Researcher: The target is a nucleotidyltransferase domain-containing protein from Prevotellaceae, possibly just one domain of it, and the binder is a nanobody.

Target sequence: MKPQIKIEGVLFGSQARGTARDDSDWDILIILDKEELLPSDYDNVTYPLTELGWELGKEINSVMYSAREWLKYKNTSFCKNVEKEGIRL

Starting nanobody: QVQLVESGGGLVQAGGSLRLSCAASGSLSSLGNVGWYRQAPGKERELVAAIAIITGSTYYADSVKGRFTISRDNAKNTVYLQMNSLKPEDTAVYYCAADSRYSNAKYWGQGTQVTVSS

Backbone model:
């Protein structure tokens, strides 16, 4: 059995604020519930998401962190903005 | 950090062909997705073509399908854009961009001018 890894996706940026145009990028924060990211996490998560965007005619820009890494950013303006304005997916 | 350098742009008559090159300063295997973007004066940058380095999957914008081909040469750490049947509407600065395979980093080249005269 493969271990379960919980994935949290958060829409942020202009799409989350409601200021996006029809051709605006989609900015997505991805948090994996694990200690450290591996190269295979990018292969299995962010790259397929980018390719899905291509099929939908959208540019999907994602940034990914482990839950442990994300804790390091709790006091940054980026994290505060995401928590204030982000839309959980 | 990876540096990307575009080359191969220039002036060409409508109906002609050009091949753009995007040389990476490191191994292509360190990159996830590599894309060609273009920006014409007064217009927003648009994605033209992309390739997933690991899988070889490709994407083309509708405006270039059947005319442009993206490819890679892992031994030369280079991604190419073969542009055939060029139209004046293809005139733009073309940029190569790539995602890091191991981080959230994204790399951009400085661009190469393509001008298609009628």
């Amino acid at each position: 059995m493969k271990p379960q890894i919980k994935i949290e996706g958060v829409l942020f940026g202009s799409q989350a604020r409601g200021t996006a145009r029809d051709d605006s990028d989609w900015d997505i924060l991805i948090i994996l519930d694990k200690e450290e990211l591996l190269p295979s996490d990018y292969d299995n998560v962010t790259y397929p998401l980018t390719e899905l965007g291509w099929e939908l005619g959208k540019e999907i820009n994602s940034v990914m962190y482990s839950a442990r890494e994300w804790l390091k950013y709790k006091n940054t303006s980026f994290c505060k903005n995401v928590e204030k304005e982000g839309i959980r997916l | 950090q990876v540096q990307l350098v575009e080359s191969g742009g220039g002036l060409v008559q409508a109906g002609g062909s050009l091949r753009l090159s995007c040389a990476a300063s490191g191994s292509l295997s360190s990159l996830g997705n590599v894309g060609w973007y273009r920006q014409a004066p007064g217009k927003e940058r648009e994605l033209v073509a992309a390739i997933a380095i690991i899988t070889g999957s490709t994407y083309y914008a509708d405006s270039v399908k059947g005319r442009f081909t993206i490819s890679r040469d892992n031994a030369k750490n280079t991604v190419y854009l073969q542009m055939n049947s060029l139209k004046p509407e293809d005139t733009a600065v073309y940029y190569c961009a790539a995602d890091s395979r191991y981080s959230n980093a994204k790399y951009w080249g400085q661009g190469t001018q393509v001008t298609v005269s009628s």

Where does the nanobody sit?

Modeller: Numbering sequentially along each chain, it covers a helical stretch of the target around Asp43, Tyr47 and Trp54, and nearby strand residues including Glu59, Val63 and Met64. The nanobody's Asn33, Ala50 and Tyr59 rest against Trp54, while its Arg101 and Lys106 form salt bridges with Asp43 and Glu59, respectively. All structures and binding outcomes here are computed estimates, and none has been measured.

Researcher: With the starting nanobody as the reference, what does Thr55 to Ile do? This CDR2 threonine just grazes the target's Glu51.

Modeller: The variant is predicted to bind more weakly, and the model cannot place it reliably. Isoleucine has no hydroxyl to offer a carboxylate, which may matter beside Glu51.

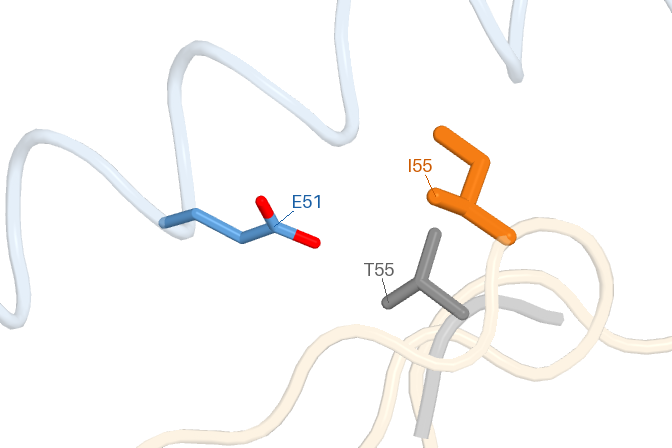
Thr55 to Ile near the target's Glu51, with the old side chain gray, the new one orange and target residues blue. Throughout, dashed lines are the polar contacts of just the one model drawn; the discussion ignores those that don't recur across predictions.

Researcher: And Gly32 to Leu together with Thr55 to Val? Gly32, in CDR1, brushes the target's Tyr47, as Thr55 does Glu51.

Modeller: Predicted affinity falls sharply. No dependable arrangement emerges, and the loss cannot be divided between the two substitutions.

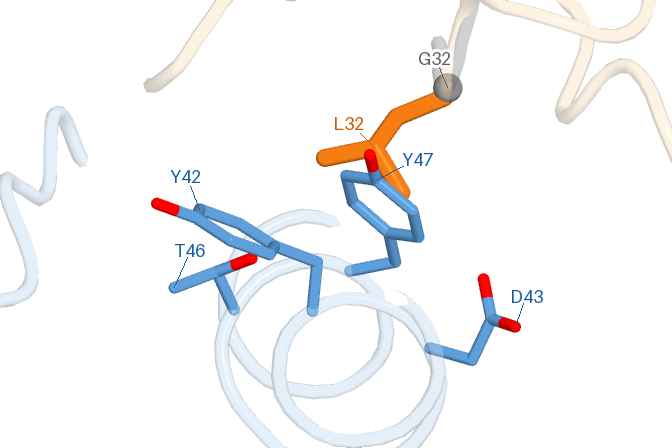
Gly32 to Leu, laid onto the reference pose, with the target's Tyr42, Asp43, Thr46 and Tyr47.

Researcher: In CDR3, the backbone of Ser100 hydrogen-bonds to the target's Tyr47. What about Ser100 to Ala?

Modeller: Predicted binding is essentially unchanged, so the reference stays. The nanobody takes a different pose, with Ala100 only skimming the target's Thr50 and Trp54. Similar outcomes can therefore hide different geometries.

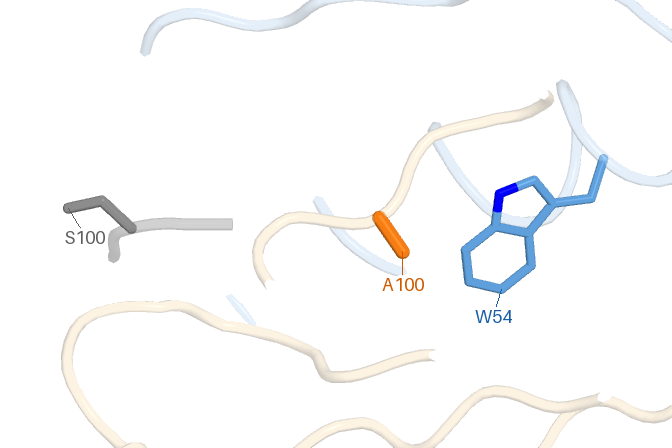
Ser100 to Ala near the target's Trp54, with the old binder laid onto the new pose.

Researcher: Asn104, also in CDR3, lies against the target's Val63 and Met64 and hydrogen-bonds to the Met64 backbone. How does Asn104 to Leu fare?

Modeller: The predicted effect is negative, and the placement becomes uncertain. Leucine might suit those hydrophobic neighbours, but its side chain cannot hydrogen-bond to the strand, a plausible cost.

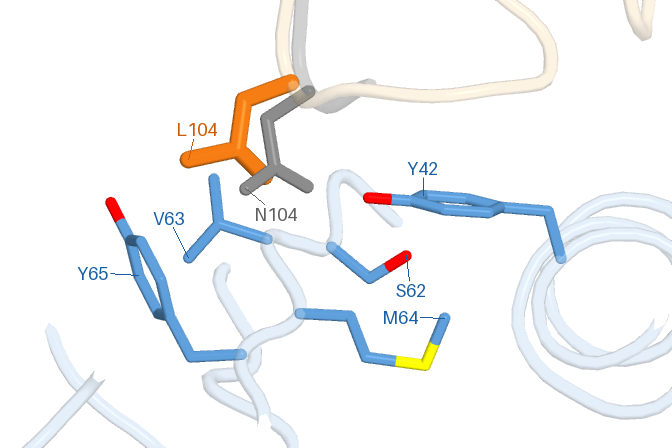
Asn104 to Leu, laid onto the reference pose, with the target's Tyr42, Ser62, Val63, Met64 and Tyr65.

Researcher: What happens with Asn33 to Trp, where the CDR1 asparagine rests against the target's Trp54?

Modeller: By the model, this variant is less likely to bind. Its position is unresolved, though so large a ring may be hard to fit with the surrounding residues as they are.

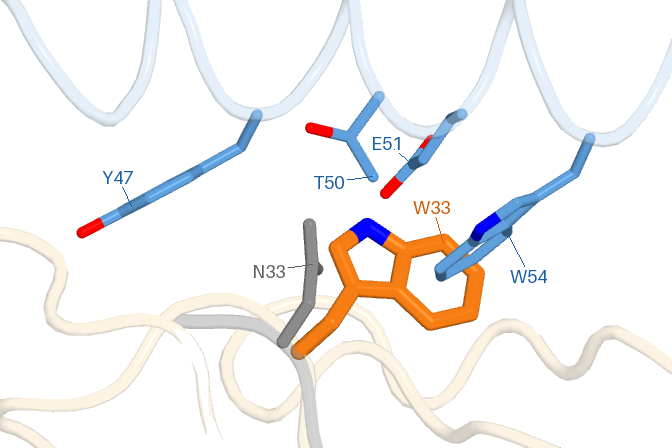
Asn33 to Trp, laid onto the reference pose, with the target's Tyr47, Thr50, Glu51 and Trp54.

Researcher: And Gly32 to Phe, at the glycine that brushes the target's Tyr47?

Modeller: Predicted binding is reduced, again without a trustworthy pose. Glycine takes little room and allows unusual backbone angles, and this version of the loop may rely on either property.

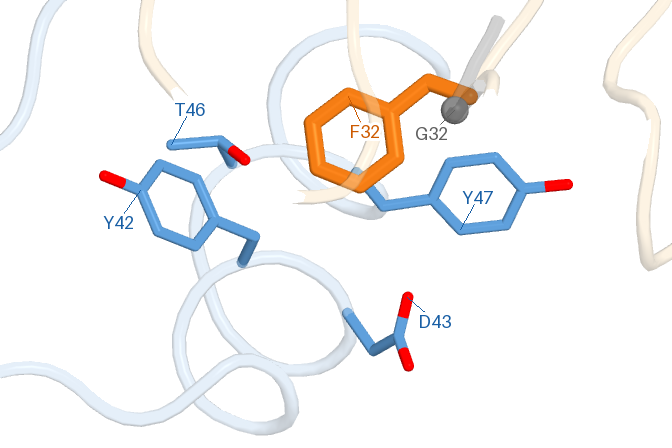
Gly32 to Phe, with the target's Tyr42, Asp43, Thr46 and Tyr47.

Researcher: Consider Tyr59 to Phe with Asn104 to Gln. Tyr59 leans on the target's Trp54, and Asn104 holds the strand at Val63 and Met64.

Modeller: The predicted effect is strongly negative, and the model settles on no clear complex. Both substitutions look conservative, one removing a hydroxyl and the other lengthening an amide side chain, but either or both could be responsible.

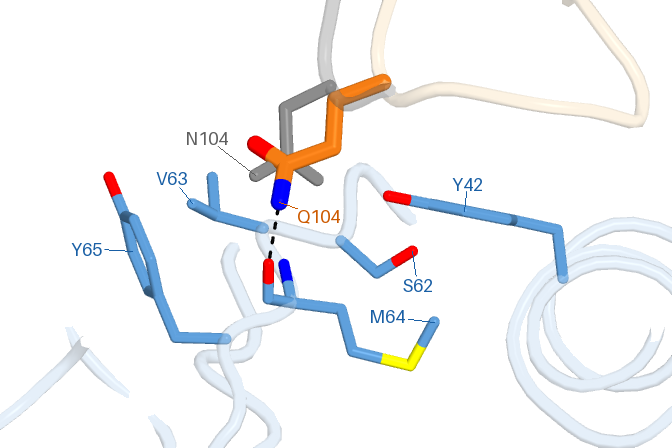
Asn104 to Gln, with the target's Tyr42, Ser62, Val63, Met64 and Tyr65.

Researcher: Ala52, in CDR2, hardly reaches the target's Glu51 and Trp54. What does Ala52 to Leu do?

Modeller: This variant is predicted to bind more tightly and becomes the reference. Leu52 nestles against the target's Tyr47, Glu51 and Trp54, probably filling space that alanine leaves open. The nanobody's Thr55 and Ser57 gain hydrogen bonds to Glu51, and its Leu47 meets the target's Glu59, although Arg101 no longer lies against Tyr47.

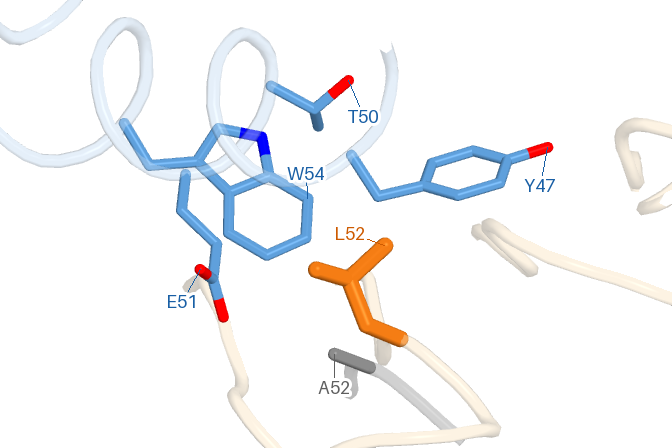
Ala52 to Leu, with the target's Tyr47, Thr50, Glu51 and Trp54.

Researcher: With Leu52 in place, what about Gly32 to Leu alone? The glycine still only grazes the target's Tyr47.

Modeller: Predicted affinity drops steeply. With no reliable placement, the contacts cannot explain it, but this background seems to accommodate bulk here poorly.

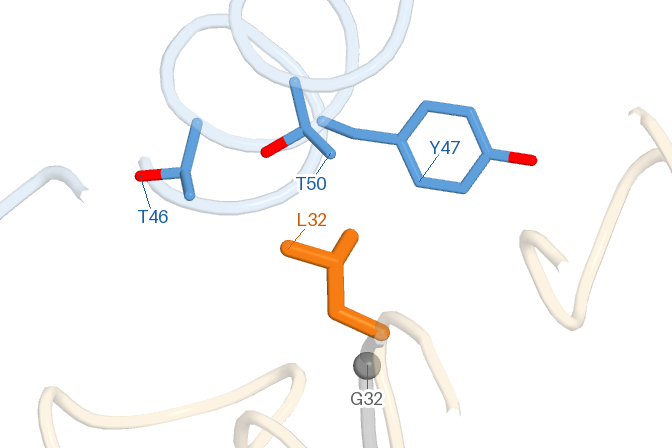
Gly32 to Leu, with the target's Thr46, Tyr47 and Thr50.

Researcher: Ser103, in CDR3, makes faint contact with the target's Tyr42. How does Ser103 to Lys compare?

Modeller: It is predicted to bind much more weakly. Lysine touches Tyr42 just as faintly, and the nanobody's Leu47 loses the target's Glu59. Those changes hardly account for so large a drop; serine may be helping to shape the loop.

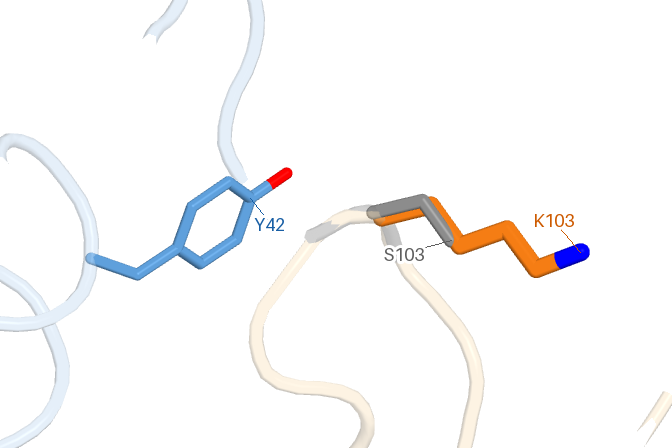
Ser103 to Lys beside the target's Tyr42.

Researcher: What of Gly32 to Asn, a polar replacement for that glycine beside the target's Tyr47?

Modeller: The predicted effect is negative. Asn32 lies against Tyr47 and hydrogen-bonds to it through its own backbone, but the nanobody's Ser100 loses its bond to that tyrosine. Thr55 also loses its bond to the target's Glu51, and Ser57 its packing there. The local gain apparently costs more elsewhere.

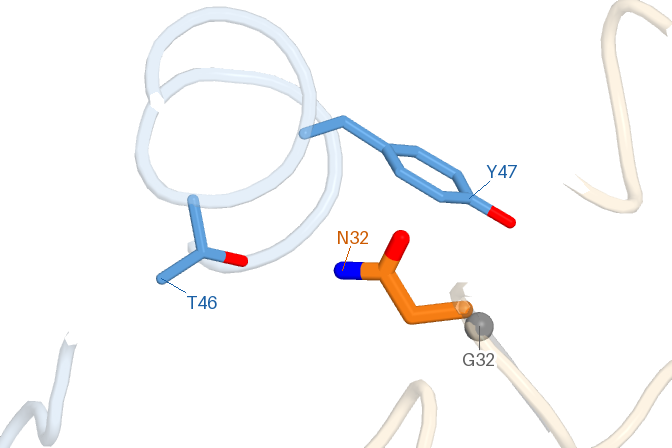
Gly32 to Asn, with the target's Thr46 and Tyr47.

Researcher: Suppose Gly32 to Leu comes with Asn33 to Tyr. The old residues brush the target's Tyr47 and rest on its Trp54, respectively.

Modeller: The pair is far less likely to bind, by the model. No convincing pose appears, so there are no new contacts to interpret.

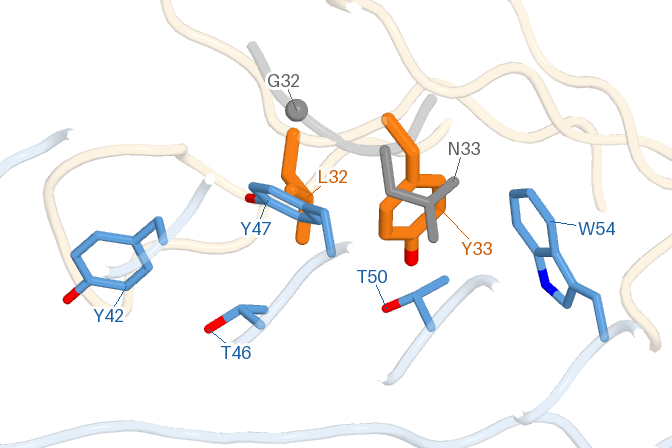
Asn33 to Tyr and Gly32 to Leu, laid onto the reference pose, with the target's Tyr42, Thr46, Tyr47, Thr50 and Trp54.

Researcher: And Asn33 to Tyr by itself, replacing the asparagine against the target's Trp54?

Modeller: Predicted binding is greatly reduced. Tyr33 covers the target's Thr50 and Trp54, and the nanobody's Glu44 gains a salt bridge to the target's Arg21. However, Leu52 loses Trp54, Thr55 loses its bond to Glu51, and Leu47 leaves Glu59. In this setting the ring seems to displace useful contacts.

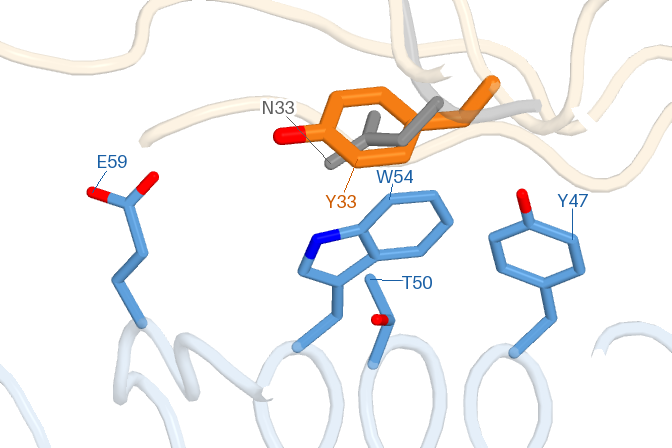
Asn33 to Tyr, with the target's Tyr47, Thr50, Trp54 and Glu59.

Researcher: Asp99, in CDR3, sits at the fringe of the target's Tyr47. What does Asp99 to His do?

Modeller: Predicted affinity rises, and this becomes the reference, carrying Leu52 and His99. The histidine hydrogen-bonds to Tyr47, while the nanobody's Tyr102 gains packing against the target's Tyr42 and a hydrogen bond to Asp43. Removing a negative charge near an acidic surface may also help.

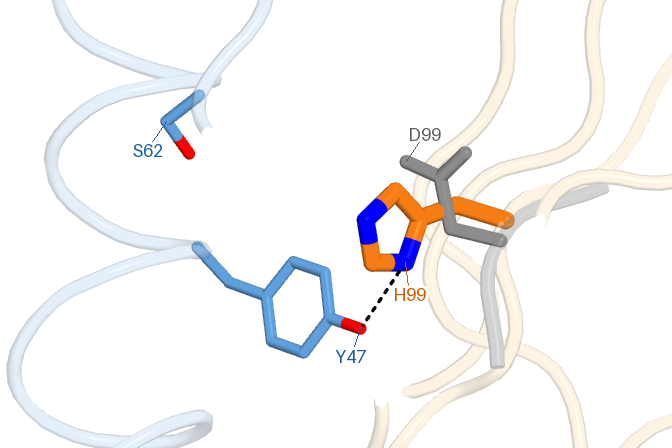
Asp99 to His, with the target's Tyr47 and Ser62.

Researcher: From there, take Asn33 to Tyr with Thr55 to Ile. Asn33 contacts the target's Trp54, and Thr55 hydrogen-bonds to its Glu51.

Modeller: The variant is predicted to bind more weakly. Tyr33 spreads over the target's Tyr47, Thr50 and Trp54, but Ile55 finds no lasting partner, and Leu52 loses Tyr47 and Glu51. The nanobody's Leu47 moves from Glu59 to Trp54, its Tyr59 bonds to the Trp54 backbone, and its Glu44 nears the target's similarly charged Asp23. The CDR2 losses may outweigh the gains, though neither substitution can be singled out.

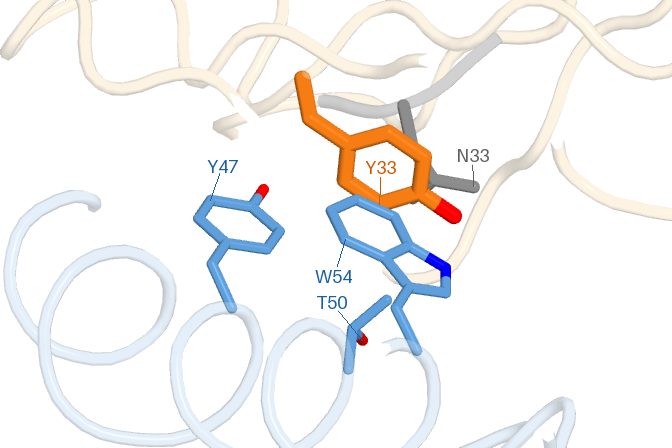
Asn33 to Tyr, with the target's Tyr47, Thr50 and Trp54.

Researcher: How does Gly32 to Leu fare alone on this reference, where glycine again just skims the target's Tyr47?

Modeller: The predicted effect is strongly negative. Leu32 does settle against Tyr47, but the pose shifts. His99 loses its hydrogen bond to that tyrosine, Thr55 its bond to Glu51, and Ser57 its packing against Glu51. The leucine seems to gain too little to pay for the move.

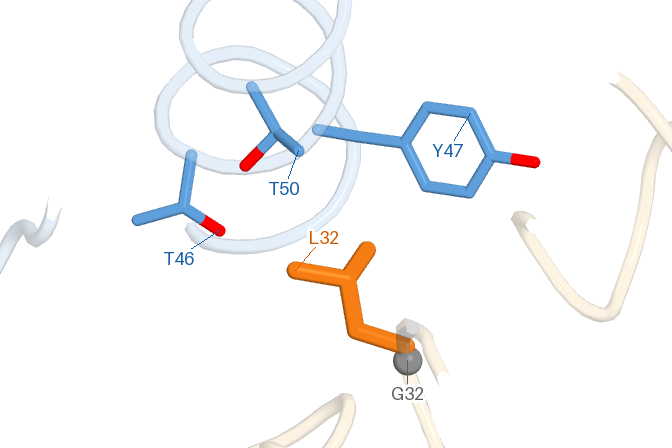
Gly32 to Leu, with the target's Thr46, Tyr47 and Thr50.

Researcher: What about Thr55 to Glu with Ser103 to Arg? Thr55 bonds to the target's Glu51, and Ser103 lightly touches its Tyr42.

Modeller: Predicted affinity falls a long way, and the placement is unreliable. A glutamate could repel Glu51, and arginine could disturb CDR3, but the two effects cannot be separated.

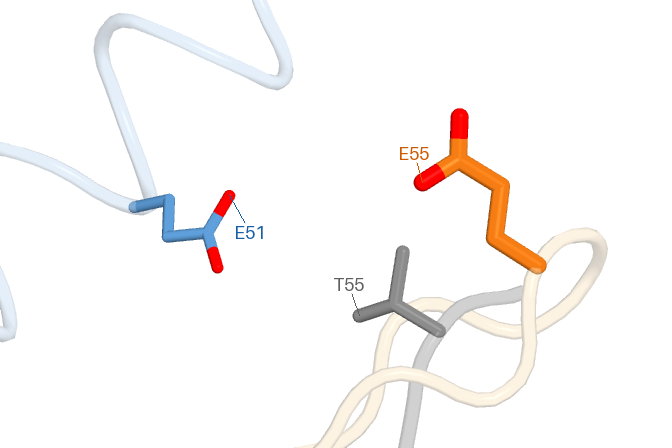
Thr55 to Glu near the target's Glu51.

Researcher: And Gly32 to Leu with Asn33 to Tyr on the His99 reference? The glycine grazes the target's Tyr47, and the asparagine meets its Trp54.

Modeller: Predicted binding is improved, making this the reference. The pose shifts, with Leu32 lying across the target's Tyr42, Asp43, Thr46 and Tyr47, and Tyr33 across Tyr47, Thr50 and Trp54. Leu52 gives up Glu51 and Trp54, Leu47 trades Glu59 for Trp54, and Glu44 comes against the target's Asp23 despite their like charges.

Broad coverage of the helix probably pays for those costs. The same pair is predicted to bind far more weakly with Asp99, as is Leu32 with His99 but without Tyr33, so these positions appear to depend on one another.

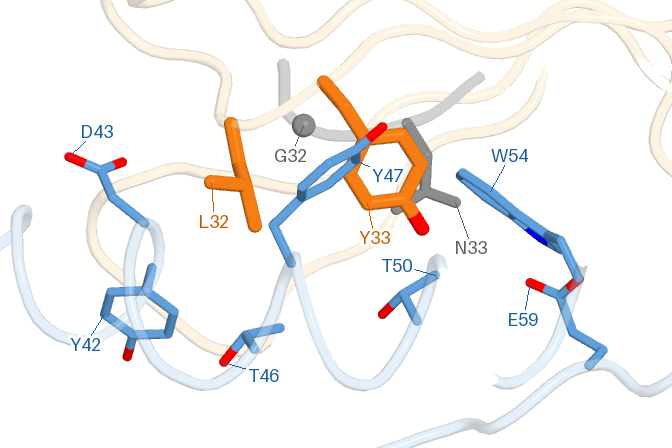
Asn33 to Tyr and Gly32 to Leu, with the target's Tyr42, Asp43, Thr46, Tyr47, Thr50, Trp54 and Glu59.

Researcher: What does Ser103 to Gly do here? The serine still has only glancing contact with the target's Tyr42.

Modeller: By the model, the variant is much less likely to bind. Gly103 also grazes Tyr42. The nanobody's Leu52 regains Trp54 and its Tyr102 meets Tyr42, but Leu32 loses Tyr42, Asp43 and Thr46. Since both lysine and glycine fare badly, serine may support a loop shape that the wider interface needs.

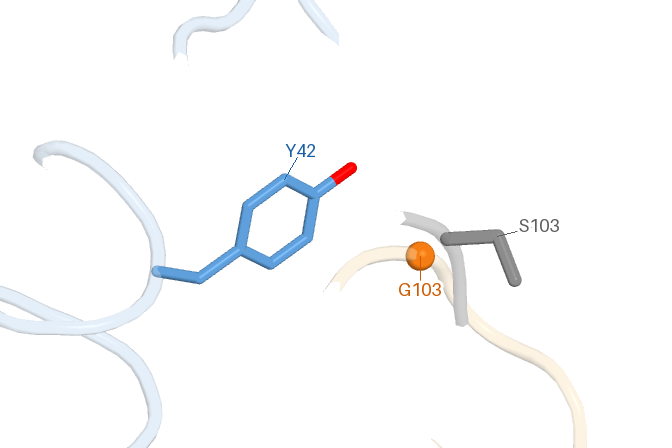
Ser103 to Gly beside the target's Tyr42.

Researcher: Which design comes out best overall?

Modeller: The one carrying Gly32 to Leu, Asn33 to Tyr, Ala52 to Leu and Asp99 to His. It is predicted to bind far more tightly than the starting nanobody, and its interface is modelled with confidence.

Final sequence: QVQLVESGGGLVQAGGSLRLSCAASGSLSSLLYVGWYRQAPGKERELVAAILIITGSTYYADSVKGRFTISRDNAKNTVYLQMNSLKPEDTAVYYCAAHSRYSNAKYWGQGTQVTVSS

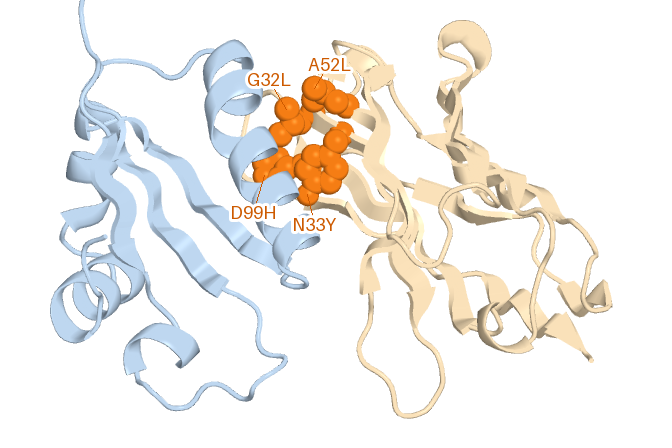
The whole final complex, with the target pale blue, the binder pale orange and the side chains that differ from the start as orange spheres.

Researcher: So what does this target want from a binder?

Modeller: The predictions favor broad hydrophobic and aromatic cover of its helical face from Tyr42 to Trp54. The nanobody supplies this with Leu32 and Tyr33 together, supported by Leu52 against the target's Tyr47 and by His99, which now rests against Tyr42 and Thr46. Its Leu47, Ala50 and Tyr59 surround the target's Trp54, with Tyr59 also bonding to that residue's backbone.

Around this core, they favor keeping positive side chains opposite the target's acids, Arg101 at Asp43 and Lys106 at Glu59, along with Tyr37's hydrogen bond to Glu59. The nanobody's Arg101 and Tyr102 also cover the target's Pro39. Position 104 appears to suit a short amide that can bond to the Met64 backbone, while positions 55 and 103 do best with their small hydroxyl side chains among those tried.

The predictions argue against a hydrophobic or acidic residue at nanobody position 55, against replacing Ser103 just because it touches so little, and against enlarging position 32 or 33 alone. Bulk there is favored only as the leucine and tyrosine pair, with His99 already in place.